The target is a TfoX/Sxy family protein from Eubacteriales, and the sequence used here may be one domain of it. The family is best known for a regulator of DNA uptake in some bacteria.

Target sequence: MASSAEYVQFVCEQMRGAGEVTCRKMFGDYCLYCNGKVLGLVCDDVVYLKPTPTVQQRLPDAPRLPPYQGARPQVVLEELEDTDFLTQLIGDMWTELPFPKPKKAKRDAK

The binder is a nanobody, a single antibody domain that reaches its target mainly through three loops, CDR1 to CDR3. Both chains are numbered sequentially from their first residue.

Starting binder sequence: QVQLQESGGGLVQAGGSLRLSCAASGNISSIKIMGWYRQAPGKEREFVAAIFRSGRIIYADSVKGRFTISRDNAKNTVYLQMNSLKPEDTAVYYCASILRSYWGQGTQVTVSS

Predicted structure:
Amino acid sequence: MASSAEYVQFVCEQMRGAGEVTCRKMFGDYCLYCNGKVLGLVCDDVVYLKPTPTVQQRLPDAPRLPPYQGARPQVVLEELEDTDFLTQLIGDMWTELPFPKPKKAKRDAK
Amino acid sequence: QVQLQESGGGLVQAGGSLRLSCAASGNISSIKIMGWYRQAPGKEREFVAAIFRSGRIIYADSVKGRFTISRDNAKNTVYLQMNSLKPEDTAVYYCASILRSYWGQGTQVTVSS
């Protein structure tokens, strides 16, 4: 099952206070980014966040669900209406995330 | 608002079977994902199985092949058929509506060796 483009756009808009939030389609799912780092994904219209220390501490009662069979459980994000909460959550979890590995040649160091 | 009520737990010998039921009330048509979690004493609650409204199903690796989740939409009920039970399956089993974070009260499953 794929997530609808309308839902994914809504998710990105609700998180926009944290920075440049984008969604890239990948094999029927969407990968969520903020300012160049991967936050998680949207599968089957469900938002999953990587279980960083911040996410686990702030959403201790949120269900952990594998996004697909064989995956490790990730934190399901249910609250999408409280944009102030999302801004703080995403902003703080961001510091705990790596940048994706570059796939293209680096620009010149100079 | 949805209320969830588990039933079907009990004491069973290793190798045996149990069928858990989770009856939902209220407006279940908004529930996308129903699932089962379990918690043994002194351990964190862990995922067991989930069924999506679309019919998609996911199992924890530790129960895959032994447990079967199913849904009867007409009855607003989700089932967990547990076969080949082991003592390590002993836990309180909770039904959940995952996106709305509604939880049942739990039903005890005890598997004796």
């Amino acid at each position: 099952m794929a997530s609808s483009a309308e839902y994914v756009q809504f998710v990105c808009e609700q998180m926009r206070g944290a920075g440049e939030v984008t969604c890239r389609k990948m094999f029927g799912d969407y990968c969520l980014y903020c300012n160049g780092k991967v936050l998680g994904l949207v599968c089957d219209d469900v938002v999953y966040l990587k279980p960083t220390p911040t996410v686990q501490q702030r959403l201790p009662d949120a269900p952990r669900l594998p996004p697909y069979q064989g995956a490790r459980p990730q934190v399901v994000l249910e609250e999408l209406e409280d944009t102030d909460f999302l801004t703080q959550l995403i902003g703080d979890m961001w510091t705990e995330l790596p940048f994706p590995k570059p796939k293209k040649a680096k620009r010149d160091a100079k | 608002q949805v209320q969830l009520q588990e039933s079907g737990g009990g004491l069973v010998q290793a190798g045996g079977s149990l069928r858990l039921s989770c009856a939902a009330s209220g407006n279940i048509s908004s529930i996308k994902i129903m699932g089962w979690y379990r918690q043994a004493p002194g351990k964190e609650r862990e995922f067991v199985a989930a069924i999506f409204r679309s019919g998609r199903i996911i199992y924890a690796d530790s129960v895959k092949g032994r447990f079967t989740i199913s849904r009867d939409n007409a009855k607003n009920t989700v089932y967990l058929q547990m076969n080949s039970l082991k003592p390590e399956d002993t836990a309180v089993y909770y039904c959940a509506s995952i996106l709305r974070s509604y939880w049942g009260q739990g039903t005890q499953v005890t598997v004796s060796s």

Everything here, structures and outcomes alike, comes from a structure prediction model; no assay has measured any of it.

The site on the target has three characters. One patch is acidic, around Asp44 and Asp45. Next to it lies a greasy stretch of strand and loop: Val46, Pro63, Leu65, Pro66 and Tyr68, with Gln69 at its edge. Glu78 adds a second acidic spot. In the starting model, the binder's Lys32 and Arg56 face the aspartates, Ile33, Phe47, Ile58 and Ile98 cover greasy surface, and Ser101 bonds to Glu78. Each variant below is compared with the parent sequence, the best design so far.

## Ile33Ser

Ile33 sits in CDR1 and packs against the target's Val46 and Leu65. The replacement puts a small polar side chain there.

With Ile33Ser, the binder likely ranks below the parent sequence, which is kept. Ser33 makes no lasting contact with the target, although the binder's Phe52 now leans on Leu65. The likely reason is that serine is too small and polar to cover this greasy surface.

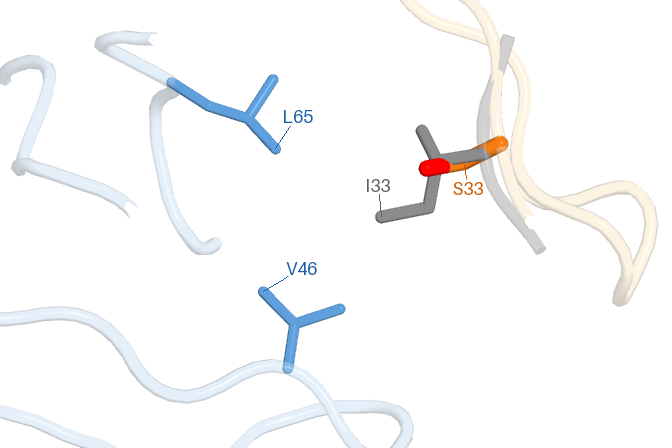
Close-up of Ile33Ser with the old side chain in gray, the new one in orange, and the target's Val46 and Leu65 in blue. Only one of the repeated predictions is pictured each time, with dashes for its possible hydrogen bonds; the text goes by what most predictions agree on, which may be fewer bonds.

## Ile58Ser

Ile58, in CDR2, lies against the target's Pro66, Tyr68 and Gln69. Serine again swaps a greasy side chain for a short polar one.

Owing to Ile58Ser, the complex is predicted to weaken greatly, and the parent sequence stands. The model no longer places the binder with confidence, so no new contacts can be read. Serine probably gives up the hydrophobic packing that Ile58 supplies.

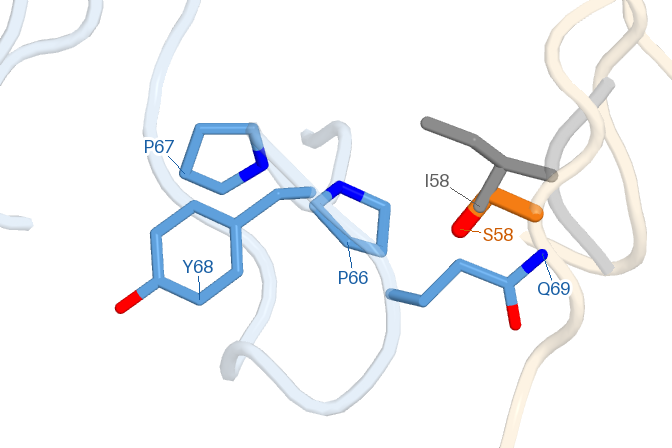
Close-up of Ile58Ser with the target's Pro66, Pro67, Tyr68 and Gln69.

## Arg100Glu

Arg100 is in CDR3 and only grazes the target's Glu78. The replacement reverses its charge.

Following Arg100Glu, the complex with the target is predicted to be about equally stable, and the parent sequence is retained. Glu100 still only grazes Glu78, while Ile33 loses its packing on Val46 and Leu65, and Ile98 its packing on Val76. Two acids side by side should repel, but so slight a contact probably carries little weight.

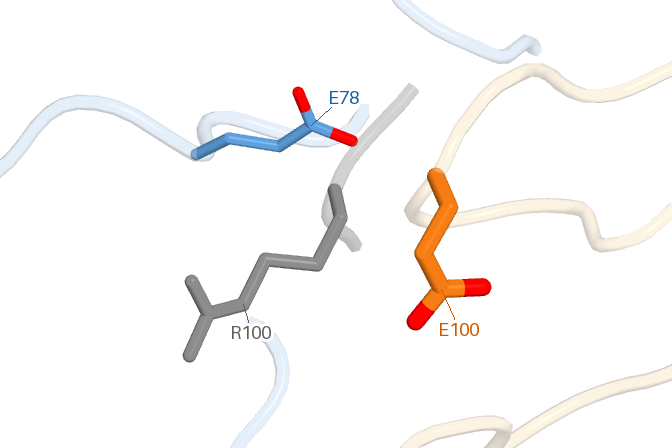
Close-up of Arg100Glu with the target's Glu78.

## Ser54His + Ile58Pro

Both positions are in CDR2. Ser54 touches the target's Met1, and Ile58 packs on Pro66, Tyr68 and Gln69.

Against the parent sequence, the Ser54His + Ile58Pro variant is expected to lose heavily on affinity, and it is dropped. No reliable placement remains from which to read contacts. Proline is smaller than isoleucine and probably fills the greasy contact less well, but the pair does not show how much His54 contributes.

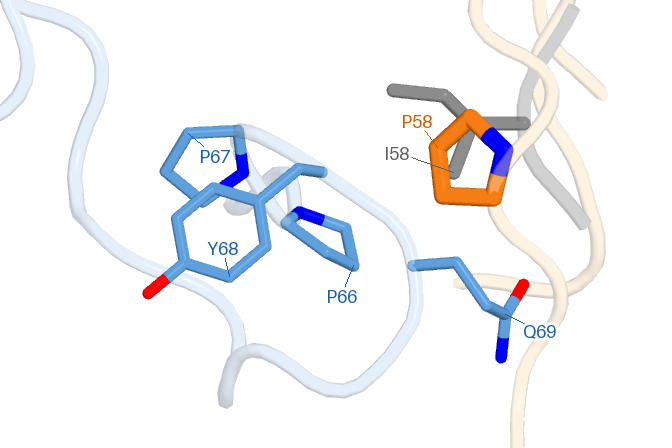
Close-up of Ile58Pro with the target's Pro66, Pro67, Tyr68 and Gln69.

## Ser101Leu

Ser101, in CDR3, bonds to the target's Glu78 through both its backbone and its side chain. Leucine cannot replace the side-chain bond, but it offers a larger, greasy surface.

With Ser101Leu, the binder likely ranks above the parent sequence and becomes the new parent. Leu101 packs on the target's Pro63, while Ile33 loses its contact with Val46. Greasy packing on the proline probably outweighs the lost polar contact.

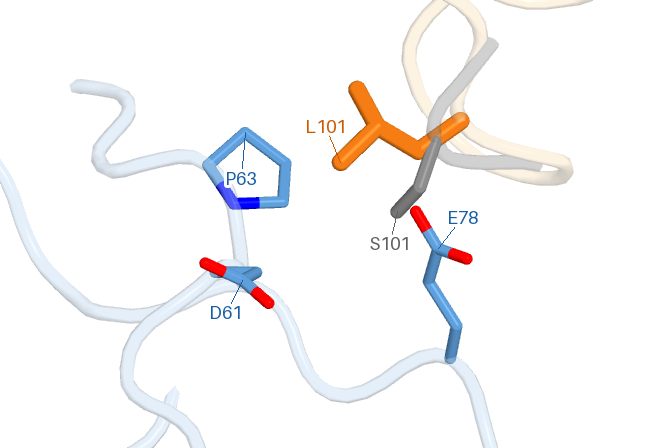
Close-up of Ser101Leu with the target's Asp61, Pro63 and Glu78.

## Ile58Ser, with Leu101 in place

The same CDR2 replacement is now made in the new parent, where Ile58 still packs on the target's Pro66, Tyr68 and Gln69.

Owing to Ile58Ser, the complex is again predicted to weaken greatly, so isoleucine stays. The binder's position once more becomes too uncertain to describe contacts. The extra packing from Leu101 evidently does not compensate in the model, in keeping with a need for a greasy side chain at 58.

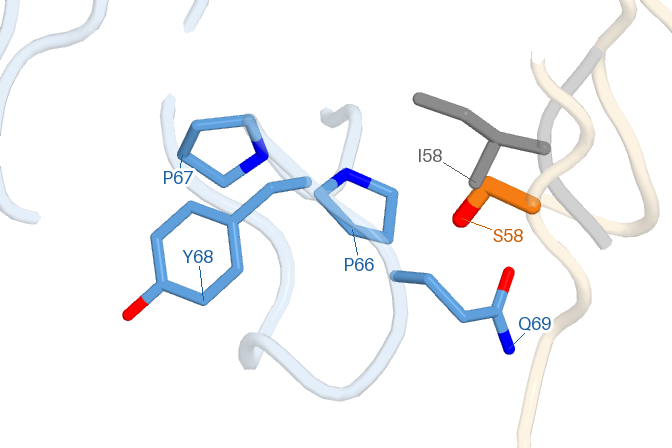
Close-up of Ile58Ser with the target's Pro66, Pro67, Tyr68 and Gln69.

## Ile28Thr + Ile57Leu

Ile28, in CDR1, has no lasting contact with the target. Ile57, in CDR2, just brushes Gln69.

Following Ile28Thr + Ile57Leu, the complex with the target is predicted to be about equally stable, and the parent sequence is unchanged. Thr28 stays clear of the target and Leu57 still just brushes Gln69, though Lys32 loses its bond to the backbone of Asp44. Neither side chain had much contact to lose, which probably explains the small effect.

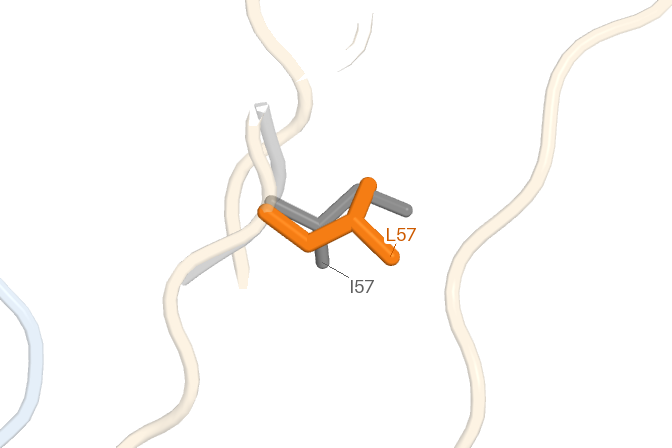
Close-up of Ile57Leu, with no target residue close enough to be drawn.

## Met34Ile + Ile58Ala

Met34 is in CDR1 without lasting target contact. Ile58 holds its place against the target's Pro66, Tyr68 and Gln69.

Against the parent sequence, the Met34Ile + Ile58Ala variant is predicted to lose on affinity by a wide margin, and neither replacement is kept. The model gives no dependable pose. Alanine is greasy but short, so it probably leaves the contact at 58 underfilled; any share due to Ile34 remains unknown.

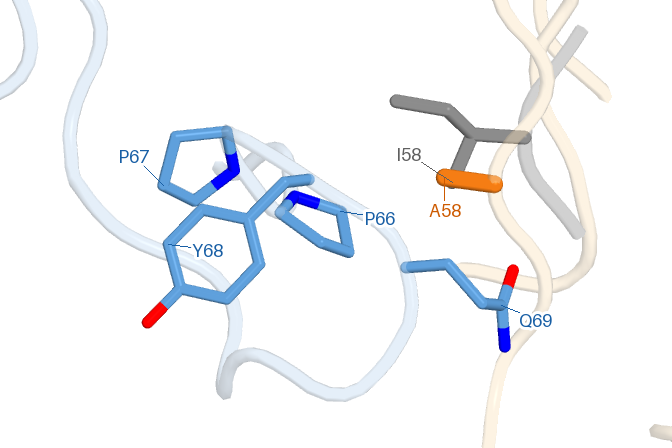
Close-up of Ile58Ala with the target's Pro66, Pro67, Tyr68 and Gln69.

## Lys32Tyr + Ile58Trp

Lys32, in CDR1, bonds through its side chain to the backbone of the target's Asp44 and Asp45 and packs on Val46. Ile58 makes its usual contacts with Pro66, Tyr68 and Gln69.

With Lys32Tyr + Ile58Trp, the binder likely ranks far below the parent sequence, which carries on. The interface cannot be read from so uncertain a model. Tyrosine lacks lysine's positive charge and tryptophan is much bulkier than isoleucine; either could be responsible.

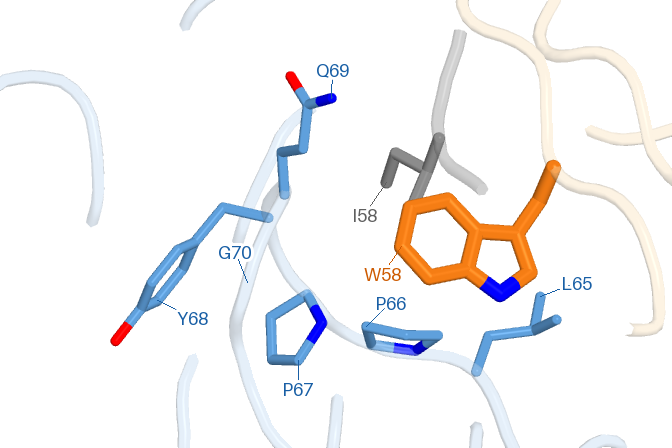
Close-up of Ile58Trp with the target's Leu65, Pro66, Pro67, Tyr68, Gln69 and Gly70.

## Ile33Val + Phe52His

Ile33 packs on the target's Leu65. Phe52, in CDR2, has only weak contact with Asp44, Val46, Tyr48 and Leu65.

Owing to Ile33Val + Phe52His, the complex is predicted to strengthen, and both replacements enter the parent sequence. Val33 keeps the Leu65 contact. His52 packs on Asp44 and bonds to Tyr48, Ser54 bonds to Asp44, and Arg56 gains a salt bridge with Asp29. In exchange, Lys32 loses its bond to the Asp44 backbone, Ile98 its packing on Leu65, and Leu99 its packing on Val46. A polar histidine probably suits the polar groups near 52, but the two effects are not separated.

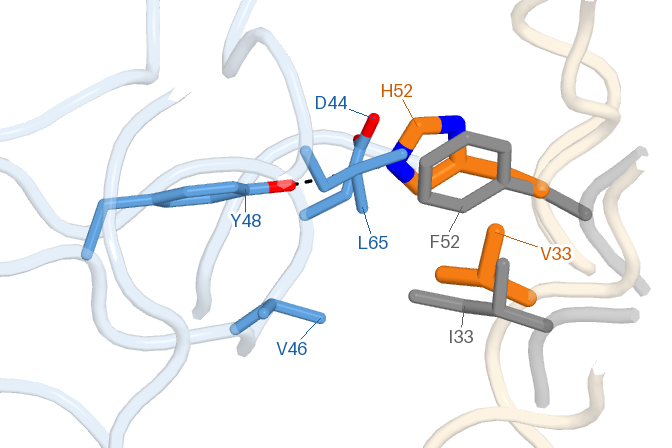
Close-up of Phe52His and Ile33Val with the target's Asp44, Val46, Tyr48 and Leu65.

## Ser54Tyr + Leu99Gly

Ser54, in CDR2, now bonds to the target's Asp44. Leu99, in CDR3, packs on Glu78.

Following Ser54Tyr + Leu99Gly, the complex with the target is predicted to be about equally stable, and the parent sequence remains. Tyr54 has no lasting contact, and His52 loses its bond to Tyr48, but the backbone of Gly99 bonds to Glu78. That new bond may offset the losses.

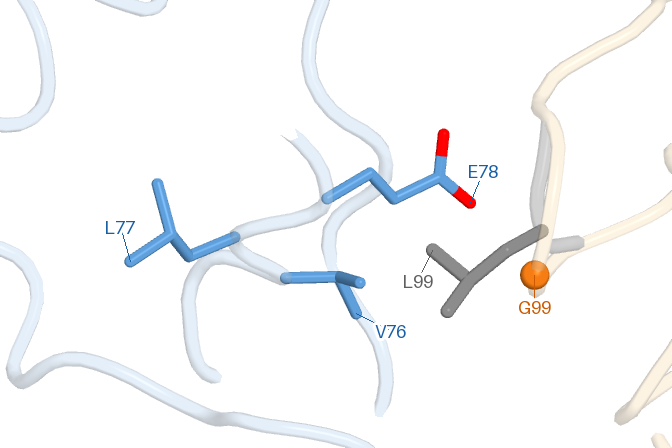
Close-up of Leu99Gly with the target's Val76, Leu77 and Glu78.

## Ile57Trp

Ile57 in CDR2 barely reaches the target's Gln69. Tryptophan is far larger.

Against the parent sequence, the Ile57Trp variant is expected to lose badly on affinity, so Ile57 is kept. The model cannot settle on a placement. The old contact is too slight to explain this; the sheer size of tryptophan may be the problem.

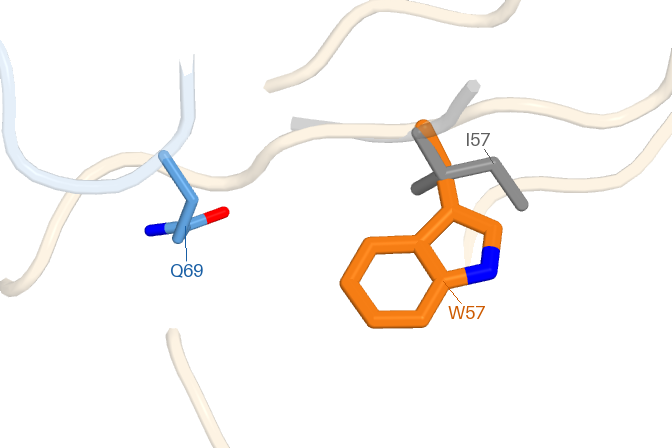
Close-up of Ile57Trp, laid onto the earlier design's pose, with the target's Gln69.

## Arg56His + Ile58Ser

Arg56, in CDR2, forms salt bridges with the target's Asp29 and Asp44, packs on Asp44, and bonds through its side chain to the backbone of Pro67. Ile58 packs on Pro66, Tyr68 and Gln69.

With Arg56His + Ile58Ser, the binder likely ranks far below the parent sequence, which is left as it was. Contacts cannot be assigned with any confidence. Ile58Ser is predicted to be very damaging alone, so the pair says little about His56.

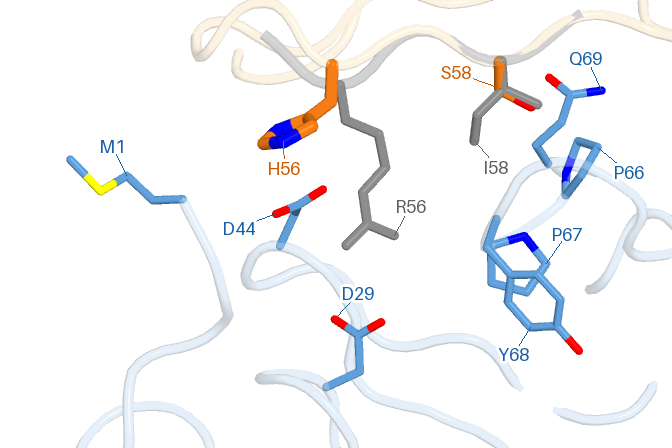
Close-up of Arg56His and Ile58Ser, laid onto the earlier design's pose, with the target's Met1, Asp29, Asp44, Pro66, Pro67, Tyr68 and Gln69.

## Arg56Leu

Here Arg56 changes alone, putting its salt bridges with Asp29 and Asp44 and its bond to the Pro67 backbone at stake.

Owing to Arg56Leu, the complex is predicted to weaken greatly, and arginine stays. The modelled position of the binder is no longer trustworthy. Leucine has no charge to offer the two aspartates, which is the likely reason.

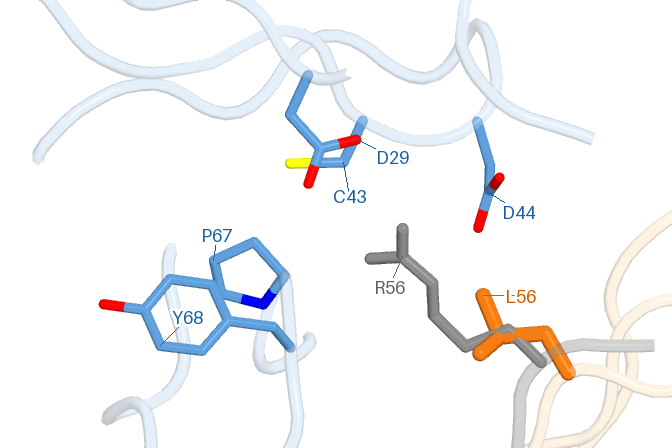
Close-up of Arg56Leu, laid onto the earlier design's pose, with the target's Asp29, Cys43, Asp44, Pro67 and Tyr68.

## Ser97Phe + Leu99Gly

Both positions are in CDR3. Ser97 has no lasting target contact, and Leu99 packs on Glu78.

Following Ser97Phe + Leu99Gly, the complex with the target is predicted to be more stable, and both replacements are carried forward. Phe97 still does not touch the target, while Gly99 bonds to Glu78 through its backbone. Lys32 gains a bond to Tyr7, but His52 loses Tyr48 and Arg56 loses Asp29. These mixed contacts do not fully explain the gain, nor does the pair show which replacement matters more.

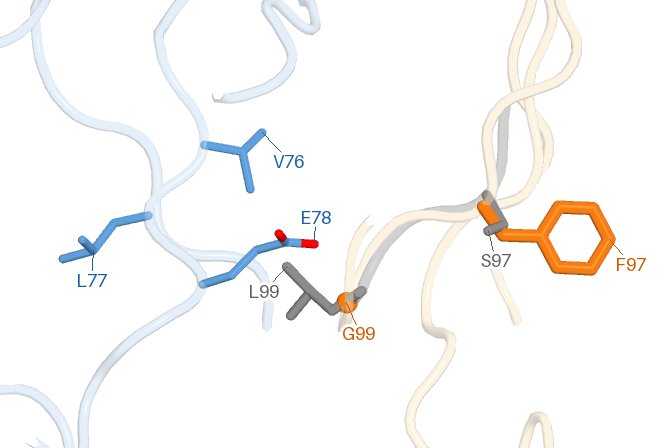
Close-up of Leu99Gly and Ser97Phe with the target's Val76, Leu77 and Glu78.

## Val33Ile + Ile58Asn

Val33 packs on the target's Leu65, and Ile58 on Pro66, Tyr68 and Gln69. One replacement restores the original CDR1 residue; the other brings in a polar side chain.

Against the parent sequence, the Val33Ile + Ile58Asn variant is predicted to lose on affinity and is set aside. Ile33 reaches both Val46 and Leu65. Asn58 bonds through its side chain to the backbone of Pro66 and Gln69 and packs on Tyr68. Arg56 regains Asp29, but His52 no longer packs on Asp44. Polar asparagine probably replaces the lost greasy packing poorly, though the pair leaves this open.

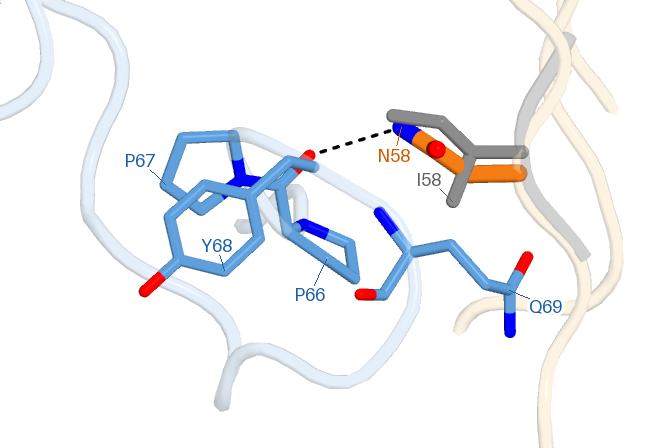
Close-up of Ile58Asn with the target's Pro66, Pro67, Tyr68 and Gln69.

## Leu101Tyr

Leu101 packs on the target's Pro63, and its backbone bonds to Glu78.

With Leu101Tyr, the binder likely ranks below the parent sequence, and leucine is retained. Yet Tyr101 packs on Ala62, Pro63, Val76 and Glu78 and bonds through its side chain to the backbone of Val76 and Glu78. Ile98 and Trp103 also gain packing. The contacts do not explain the decline.

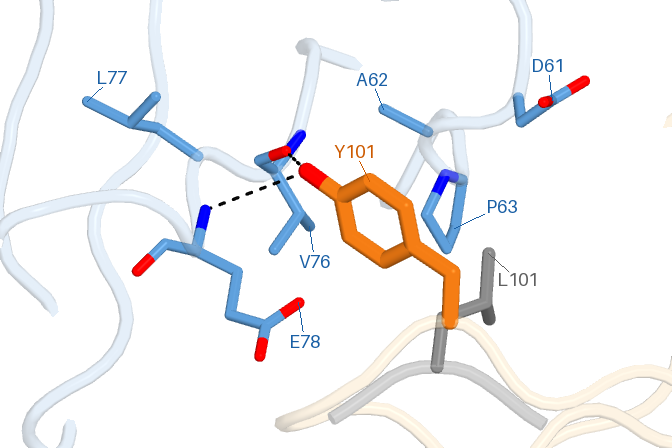
Close-up of Leu101Tyr with the target's Asp61, Ala62, Pro63, Val76, Leu77 and Glu78.

## Lys32Ser

Lys32 bonds through its side chain to the target's Tyr7 and to the backbone of Asp45, and packs on Val46.

Owing to Lys32Ser, the complex is predicted to weaken, and lysine is kept. Ser32 only skims Asp44, Asp45 and Val46, although His52 regains its bond to Tyr48. Serine is probably too short, and lacks the positive charge that suits this acidic patch.

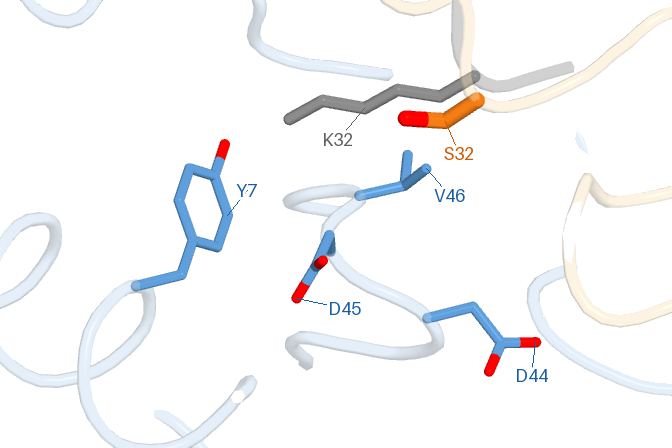
Close-up of Lys32Ser with the target's Tyr7, Asp44, Asp45 and Val46.

## The final design

The best design carries Ile33Val, Phe52His, Ser97Phe, Leu99Gly and Ser101Leu. It is predicted to bind far better than the starting binder, with a confidently modelled interface.

Final binder sequence: QVQLQESGGGLVQAGGSLRLSCAASGNISSIKVMGWYRQAPGKEREFVAAIHRSGRIIYADSVKGRFTISRDNAKNTVYLQMNSLKPEDTAVYYCAFIGRLYWGQGTQVTVSS

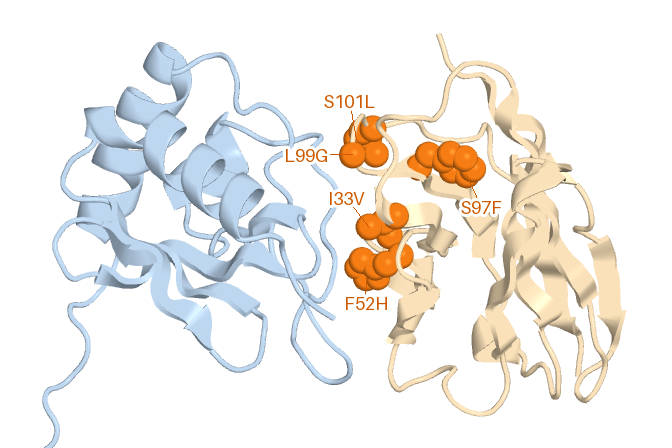
The whole final complex, with the target in pale blue, the binder in pale orange, and the side chains that differ from the start as orange spheres.

## What this target wants from a binder

The predictions favor a greasy, medium-sized side chain at position 58, against Pro66, Tyr68 and Gln69. Isoleucine is the best residue tried. Serine fails badly in the model even alone; alanine, proline, tryptophan and asparagine also fare worse, but always alongside another replacement.

Positive charge is favored near the aspartates. Arg56 should not become leucine, and Lys32 should not become serine. Histidine at 56 and tyrosine at 32 are tested only in company, so their own effects remain uncertain.

Position 33 favors a greasy residue over serine, facing Leu65. Valine there and histidine at 52 arrive together in a better design, so neither can claim the gain. At 101, leucine against Pro63 is predicted to beat both serine and tyrosine, a reminder that more contacts need not mean a better binder.

Glycine at 99 can bond to Glu78 through its backbone, but it is predicted to help only when paired with Phe97. Tryptophan at 57 is best avoided, while leucine there seems tolerable alongside Thr28. Position 100 appears permissive, since even a reversed charge changes little. Tyr37, Phe47, Tyr59 and Lys64 also touch the target but are never varied, so their importance remains open.